The target is a bacterial DUF6883 domain-containing protein.

Target sequence: MKLPNAGAVYIDLEKLRDYSLNPTHSRGKHKAHLFAAILGLTTSDVEVLRVFILRSLQQYDAVLGMADEYGQRYIVDFPLTRNQNTAIVRTAWIIRPDETFPRLVSCYILR

Starting binder sequence: DEELPERIYRLFRRRFHRHRRAGLSHEEIGQRLLRRLHRVNRAVRAAGLSSPKVEDFFDEAEEVLIAAGEDPQNAEDFFDD

Predicted starting complex, target first:
């Protein structure tokens, strides 16, 4: 199955730029280091990464995760090749009880 | 309140390192932190202090702790100084 409502997902670009791709973020620095080291993606590439994520939702299946009072969770993993390297990128999503669309929770390279 | 997510994060980071120093397994640490994360989230919501950034933090931290069940490095990285 594909991610439900994949055409209407929410991706906070500021978080993607300033957390997932930011090597100085207290919580995200290790994620950012891997994106830069393996795929050459840095904060200036946030729109490129967003496009890759959006395309992946049409091509790869979602894995159903836990559901609780905070929402229904999904994982979409996709391969990404850039700068002659290939990594698996994990995207984690949640559909909150009061929303109808998936919201990006995290985006990181699987070790 | 200007950085409530960051204050919560630092509390959990201190707890993570304290548990690790006490010799608890990664599995036990993950279970304790996940239970506490849910309690803190419920308390923050009950106090009217939730916000989009606070909700994002709780979702993020929970994903890390769940992922740590597959690979403990996820939690080690997240809580690294």
């Amino acid at each position: 199955m594909k991610l439900p409502n994949a055409g209407a997902v929410y991706i906070d670009l500021e978080k993607l730029r300033d957390y997932s791709l930011n090597p100085t973020h207290s919580r995200g620095k290790h994620k950012a280091h891997l994106f830069a080291a393996i795929l050459g993606l840095t904060t200036s590439d946030v729109e490129v990464l967003r496009v890759f994520i959006l395309r992946s939702l049409q091509q790869y299946d979602a894995v159903l995760g836990m559901a609780d009072e905070y929402g229904q969770r999904y994982i979409v993993d996709f391969p990404l090749t850039r700068n002659q390297n290939t990594a698996i990128v994990r995207t984690a999503w949640i559909i909150r009880p009061d929303e109808t669309f998936p919201r990006l929770v995290s985006c990181y390279i699987l070790r | 309140d200007e950085e409530l997510p960051e204050r919560i994060y630092r509390l959990f980071r201190r707890r993570f390192h304290r548990h690790r120093r006490a010799g608890l397994s990664h599995e036990e640490i993950g279970q304790r932190l996940l239970r506490r994360l849910h309690r803190v989230n419920r308390a923050v919501r009950a106090a009217g202090l939730s916000s989009p950034k606070v909700e994002d933090f709780f979702d993020e931290a929970e994903e890390v702790l769940i992922a740590a069940g597959e690979d403990p490095q996820n939690a080690e990285d997240f809580f690294d100084d």

All complexes described here are computer models, and the binding outcomes are predictions drawn from them, not measurements.

With A67->Q, the modelled interface improves. The alanine, on binder helix 3, only grazes target Y108, whereas the longer glutamine hydrogen-bonds to target R90. Binder L34 and I66 also settle against target M66, although binder E70 loses its salt bridge to R90, so the benefit may extend beyond the new bond. This variant becomes the current lead.

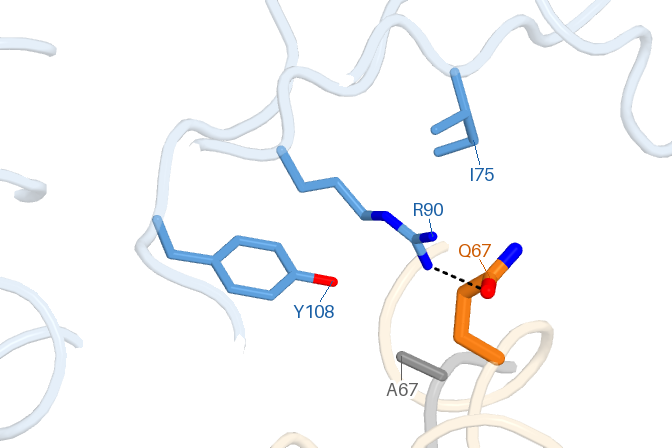
A67->Q beside target I75, R90 and Y108, with the old side chain in gray, the new one in orange and target residues in blue. Each close-up shows one of several predicted models, with close polar atoms joined by dashes; the text follows the consensus of the predictions, so the two can differ.

E6->K + D71->T scores about level with the current lead, which stays. On binder helix 1, lysine gives up the glutamate's hydrogen bond to target S26 and salt bridge to target R27. The loop threonine, like the aspartate, makes only light contact. Binder E70 regains its salt bridge to target R90, possibly offsetting the loss.

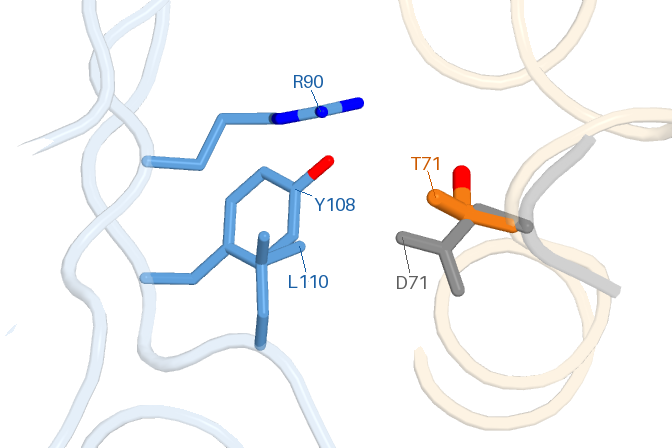
D71->T near target R90, Y108 and L110.

Y9->Q + F78->E is computed to be strongly unfavorable and is dropped. Both aromatic rings, from binder helices 1 and 4, rest against target R27. Glutamine hardly reaches that arginine, glutamate hydrogen-bonds to target Y19 instead, and the binder shifts on the target. Rings suit arginine's flat, charged end, so losing them plausibly loosens this region, though the two effects cannot be separated here.

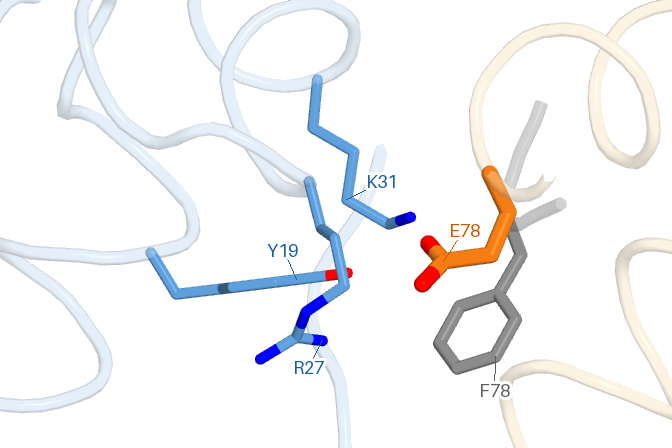
F78->E with target Y19, R27 and K31.

N74->H makes little difference to the prediction and is not kept. The asparagine on binder helix 4 already lies against target Y108, and histidine preserves that contact while adding a hydrogen bond. Such a bond may bring little net gain, because both partners must give up bonds to water.

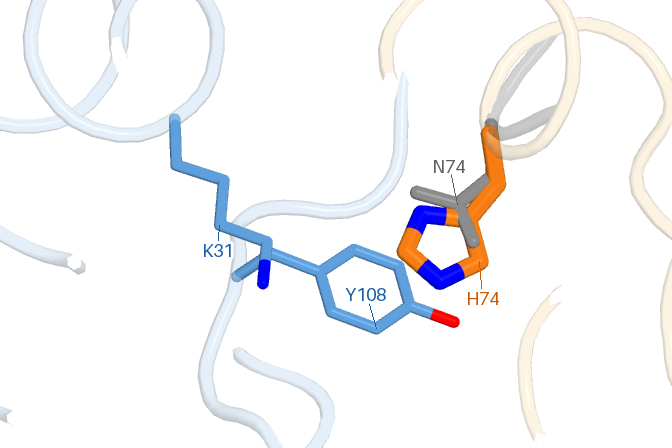
N74->H alongside target K31 and Y108.

The modelled interface deteriorates sharply with D59->V + E62->W, so neither helix 3 substitution is retained. Binder D59 and E62 form salt bridges with target R96 and R73, respectively. In their place, valine contacts target I94 and V105, while tryptophan lies against target M66 and R73 and hydrogen-bonds to D68. The added packing apparently cannot make up for lost charge pairing or for accommodating a bulky ring.

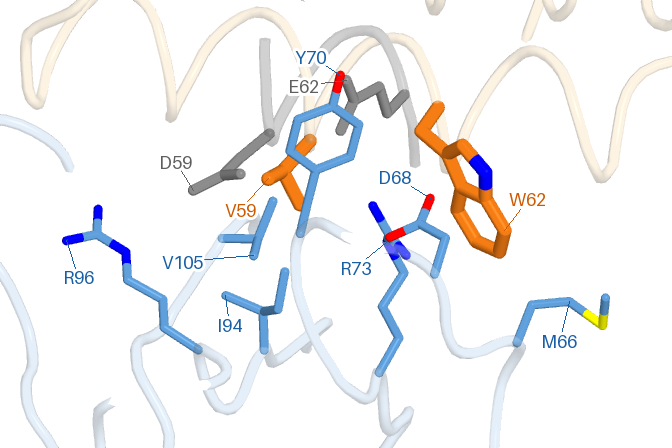
D59->V + E62->W among target M66, D68, R73, I94, R96 and V105.

P5->I + N41->R scores above the current lead and replaces it. On binder helix 1, isoleucine brushes target R27, where proline has no lasting contact. On helix 2, arginine leans on target Y70 as the asparagine does, but brings its positive charge near target R73. Several neighboring contacts also disappear, so the contacts do not explain the gain, and neither substitution can be credited alone.

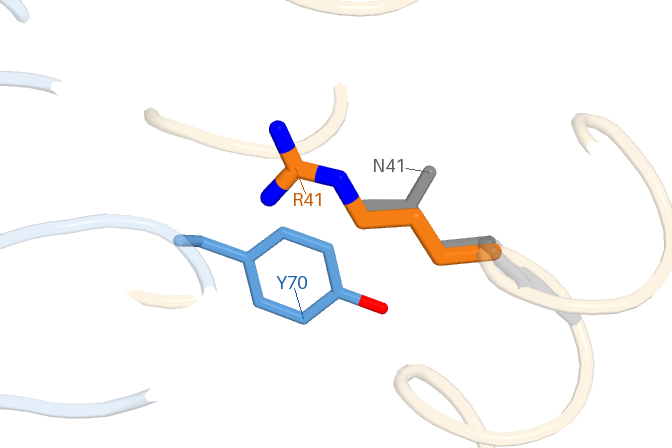
N41->R next to target Y70.

D56->Y + F78->L falls far below the current lead and is set aside. On binder helix 3, tyrosine lies against target K15 and Y19 but cannot reproduce the aspartate's salt bridge to K15. Binder E60 loses its bridge to that lysine too. Position 78 touches the target only lightly with either side chain, which makes lost charge pairing a plausible cause without excluding a cost from the leucine.

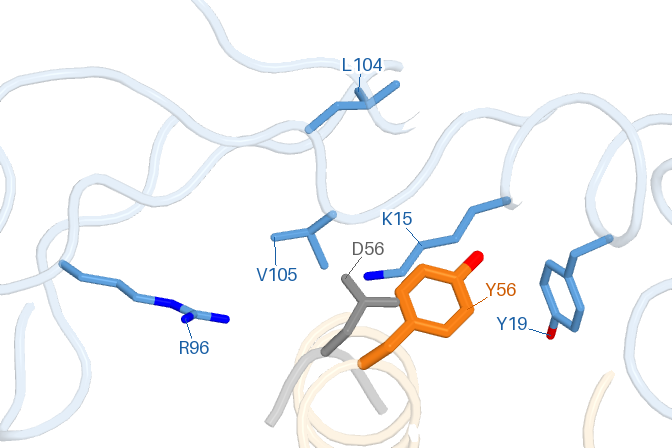
D56->Y with target K15, Y19 and R96.

E55->D + D81->A is computed to be roughly neutral, leaving the current lead in place. Either acid at binder position 55 only skims target R96. At the binder's C terminus, a backbone hydrogen bond to target K29 disappears, while binder D80 picks up a salt bridge to the same lysine. The tail seems able to trade contacts cheaply.

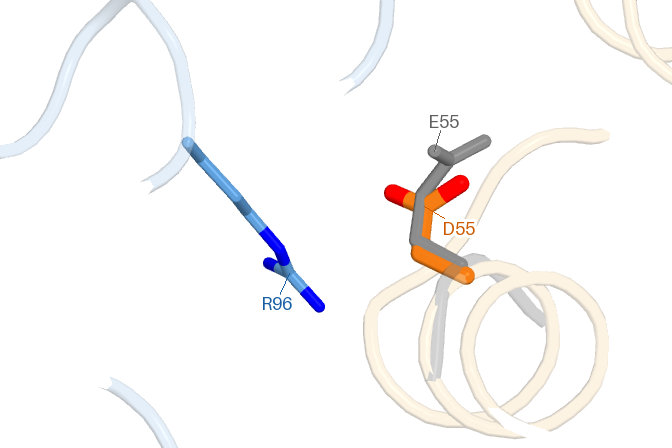
E55->D near target R96.

With E63->L, the modelled interface holds steady, and the glutamate stays. Leucine at this helix 3 position forfeits a salt bridge to target R73, but keeps the contact with target A92 and adds one with V105. Since this patch offers both charged and nonpolar partners, the two chemistries may serve about equally well.

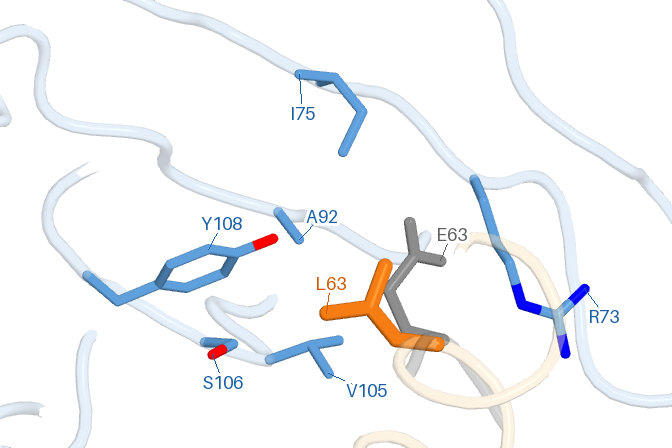
E63->L among target R73, A92, V105 and S106.

H38->Q + N74->P scores far below the current lead and is discarded. On binder helix 2, glutamine preserves the histidine's hydrogen bond to target D68 and contact with Y70. Proline still touches target Y108, but the hydrogen bonds that binder N74 and D71 make to it in the current lead are gone. Proline also restricts the backbone and might disturb helix 4, although the pair leaves the cause unresolved.

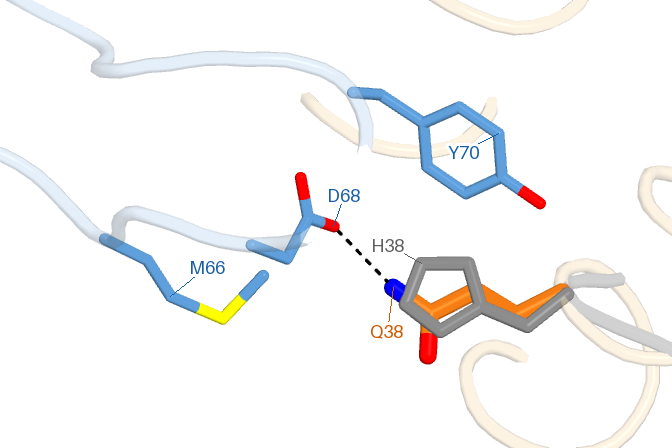
H38->Q beside target M66, D68 and Y70.

Q67->Y + D80->Q leaves the prediction essentially unchanged and is not adopted. Tyrosine rests on target I75, as glutamine now does, so the larger ring finds no new partner. In the binder's tail, glutamine loses the aspartate's hydrogen bond to target H30 and hardly touches that residue. Both effects may be small, or they may cancel.

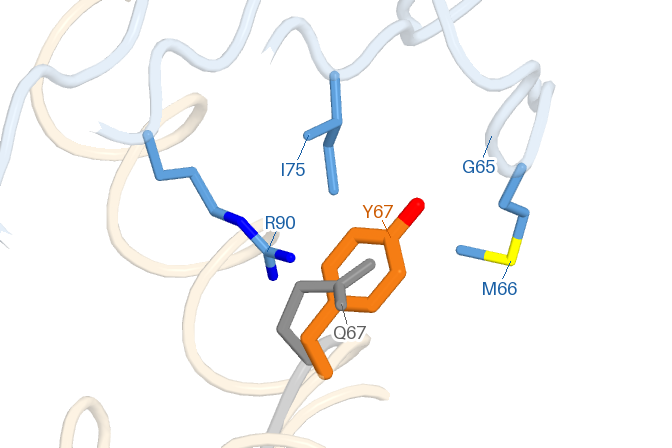
Q67->Y with target M66, I75 and R90.

R41->T makes the modelled interface deteriorate severely, so arginine remains. Threonine still contacts target Y70, but other parts of binder helix 2 let go: L34 loses its packing with target M66, H38 its hydrogen bond to target D68, and R42 its salt bridge to target E69. Threonine branches close to the backbone and suits helices less well than arginine, which could unsettle this stretch.

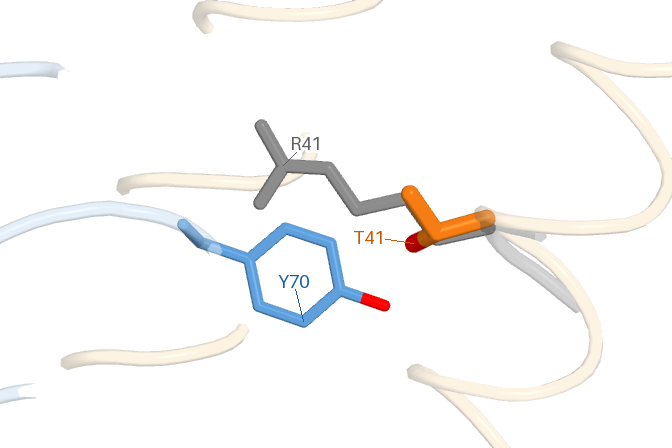
R41->T next to target Y70.

D71->Q + Q73->D scores on a par with the current lead and goes no further. In the binder loop, glutamine exchanges a hydrogen bond to target Y108 for packing against target L110. On helix 4, aspartate adds a salt bridge to the existing contact with target R111. Losses elsewhere, including the bridge from binder E63 to target R73, may balance that addition.

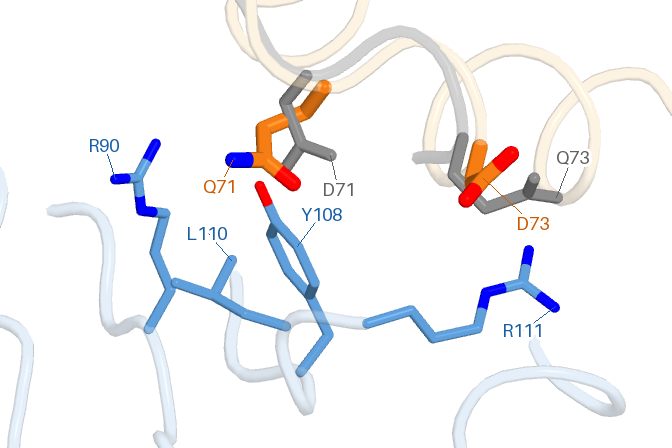
D71->Q + Q73->D near target Y108, L110 and R111.

E62->A + Q67->L is computed to be favorable, and both helix 3 substitutions enter the current lead. Alanine surrenders a salt bridge to target R73, but also removes a negative charge close to target D68. Leucine takes over the contact with target I75, giving it a fully nonpolar partner. Reduced repulsion, better matched packing or both could account for the gain.

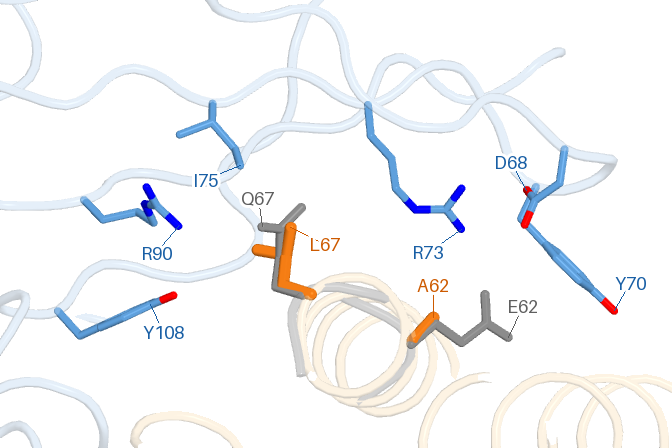
E62->A + Q67->L among target D68, Y70, R73 and I75.

On its own, F78->E scores below the current lead, and phenylalanine is retained. The ring only brushes target Y19 and K31, whereas glutamate hydrogen-bonds to the first and forms a salt bridge with the second. However, binder D56 leaves target K15 for R96 and ends up near the like charge of target D12. That rearrangement, or the loss of the ring itself, may outweigh the new bonds.

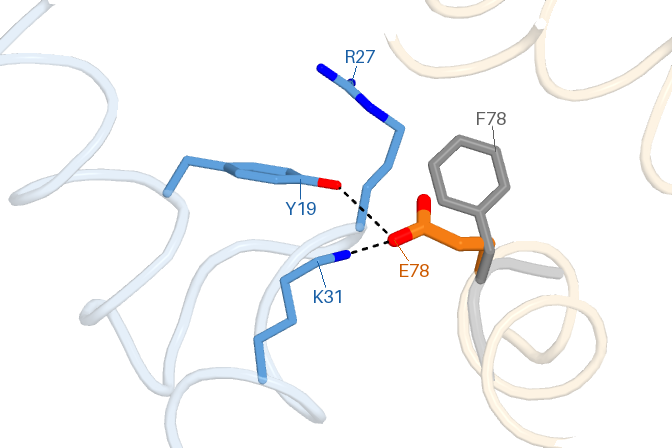
F78->E beside target Y19, R27 and K31.

The modelled interface is much the same with H38->M + Q73->D, so the current lead stands. Methionine lies against target D68 without the histidine's hydrogen bond or its contact with target Y70. The aspartate keeps touching target R111, this time with no salt bridge. The hydrogen bond from binder position 38 thus appears dispensable in this pairing.

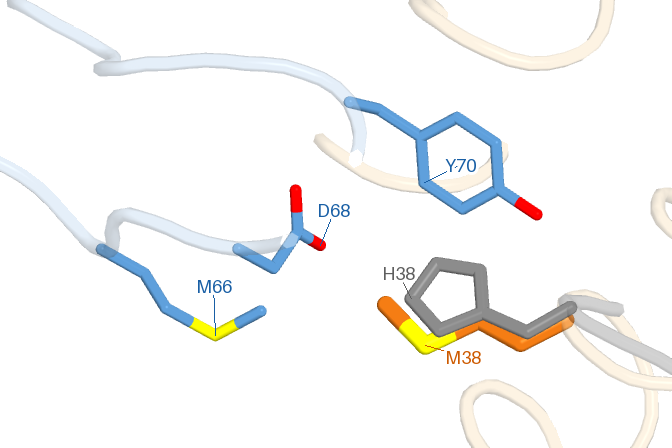
H38->M with target M66, D68 and Y70.

R41->W + L67->W is computed to be unfavorable and is not carried forward. The tryptophans keep the same partners, target Y70 and I75 respectively, while binder E63 loses its salt bridge to target R73. The large rings may fit these sites less comfortably, but either substitution could be responsible.

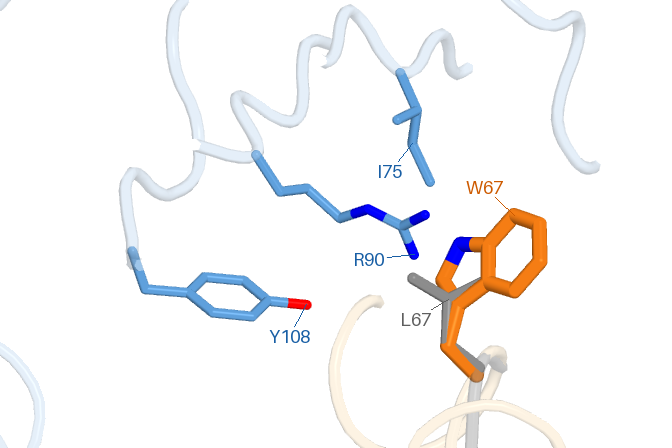
L67->W alongside target I75, R90 and Y108.

D71->V scores about the same as the current lead, which is kept. Valine cannot make the loop aspartate's hydrogen bond to target Y108 and only grazes target R90 and L110. Binder E70 gains a salt bridge to R90 as binder E63 loses its own to target R73, perhaps an even exchange.

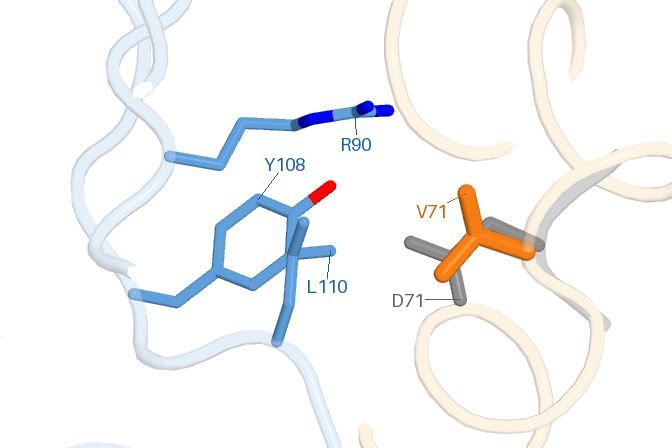
D71->V near target R90, Y108 and L110.

The best design overall carries P5->I + N41->R + E62->A + A67->L. It scores far above the starting binder, and its interface is predicted with confidence.

Final binder sequence: DEELIERIYRLFRRRFHRHRRAGLSHEEIGQRLLRRLHRVRRAVRAAGLSSPKVEDFFDEAAEVLILAGEDPQNAEDFFDD

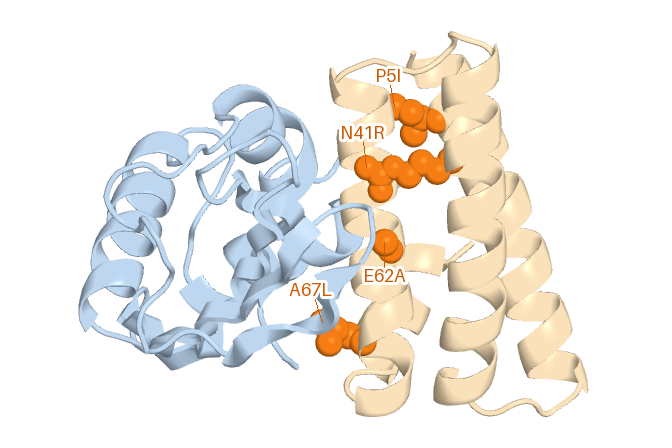
The whole final complex, with the target in pale blue, the binder in pale orange and side chains that differ from the start as orange spheres.

For this target, the predictions favor a binder whose helix 3 offers acids to basic residues: binder D56 to target K15, D59 to R96, and E60 to K15 and K31. On the same helix, they favor nonpolar side chains, with binder I66 against target M66 and L67 against target I75, together with a small, uncharged residue at 62 near target D68. Binder position 63 accepts either glutamate or leucine.

On the flanks, the preferred models place binder H38, R41 and R45 against target Y70, with arginine the best supported choice at 41. They also keep binder Y9 against target R27, N74 against target Y108, D77 paired with target R111, and phenylalanine at 78. Binder positions 55, 71, 73, 80 and 81 appear more forgiving.

The predictions argue directly against threonine at 41 and glutamate at 78. Evidence from paired substitutions also cautions against removing the acids at 56 and 59 or the ring at 9, introducing proline at 74, and placing tryptophan at 41, 62 or 67.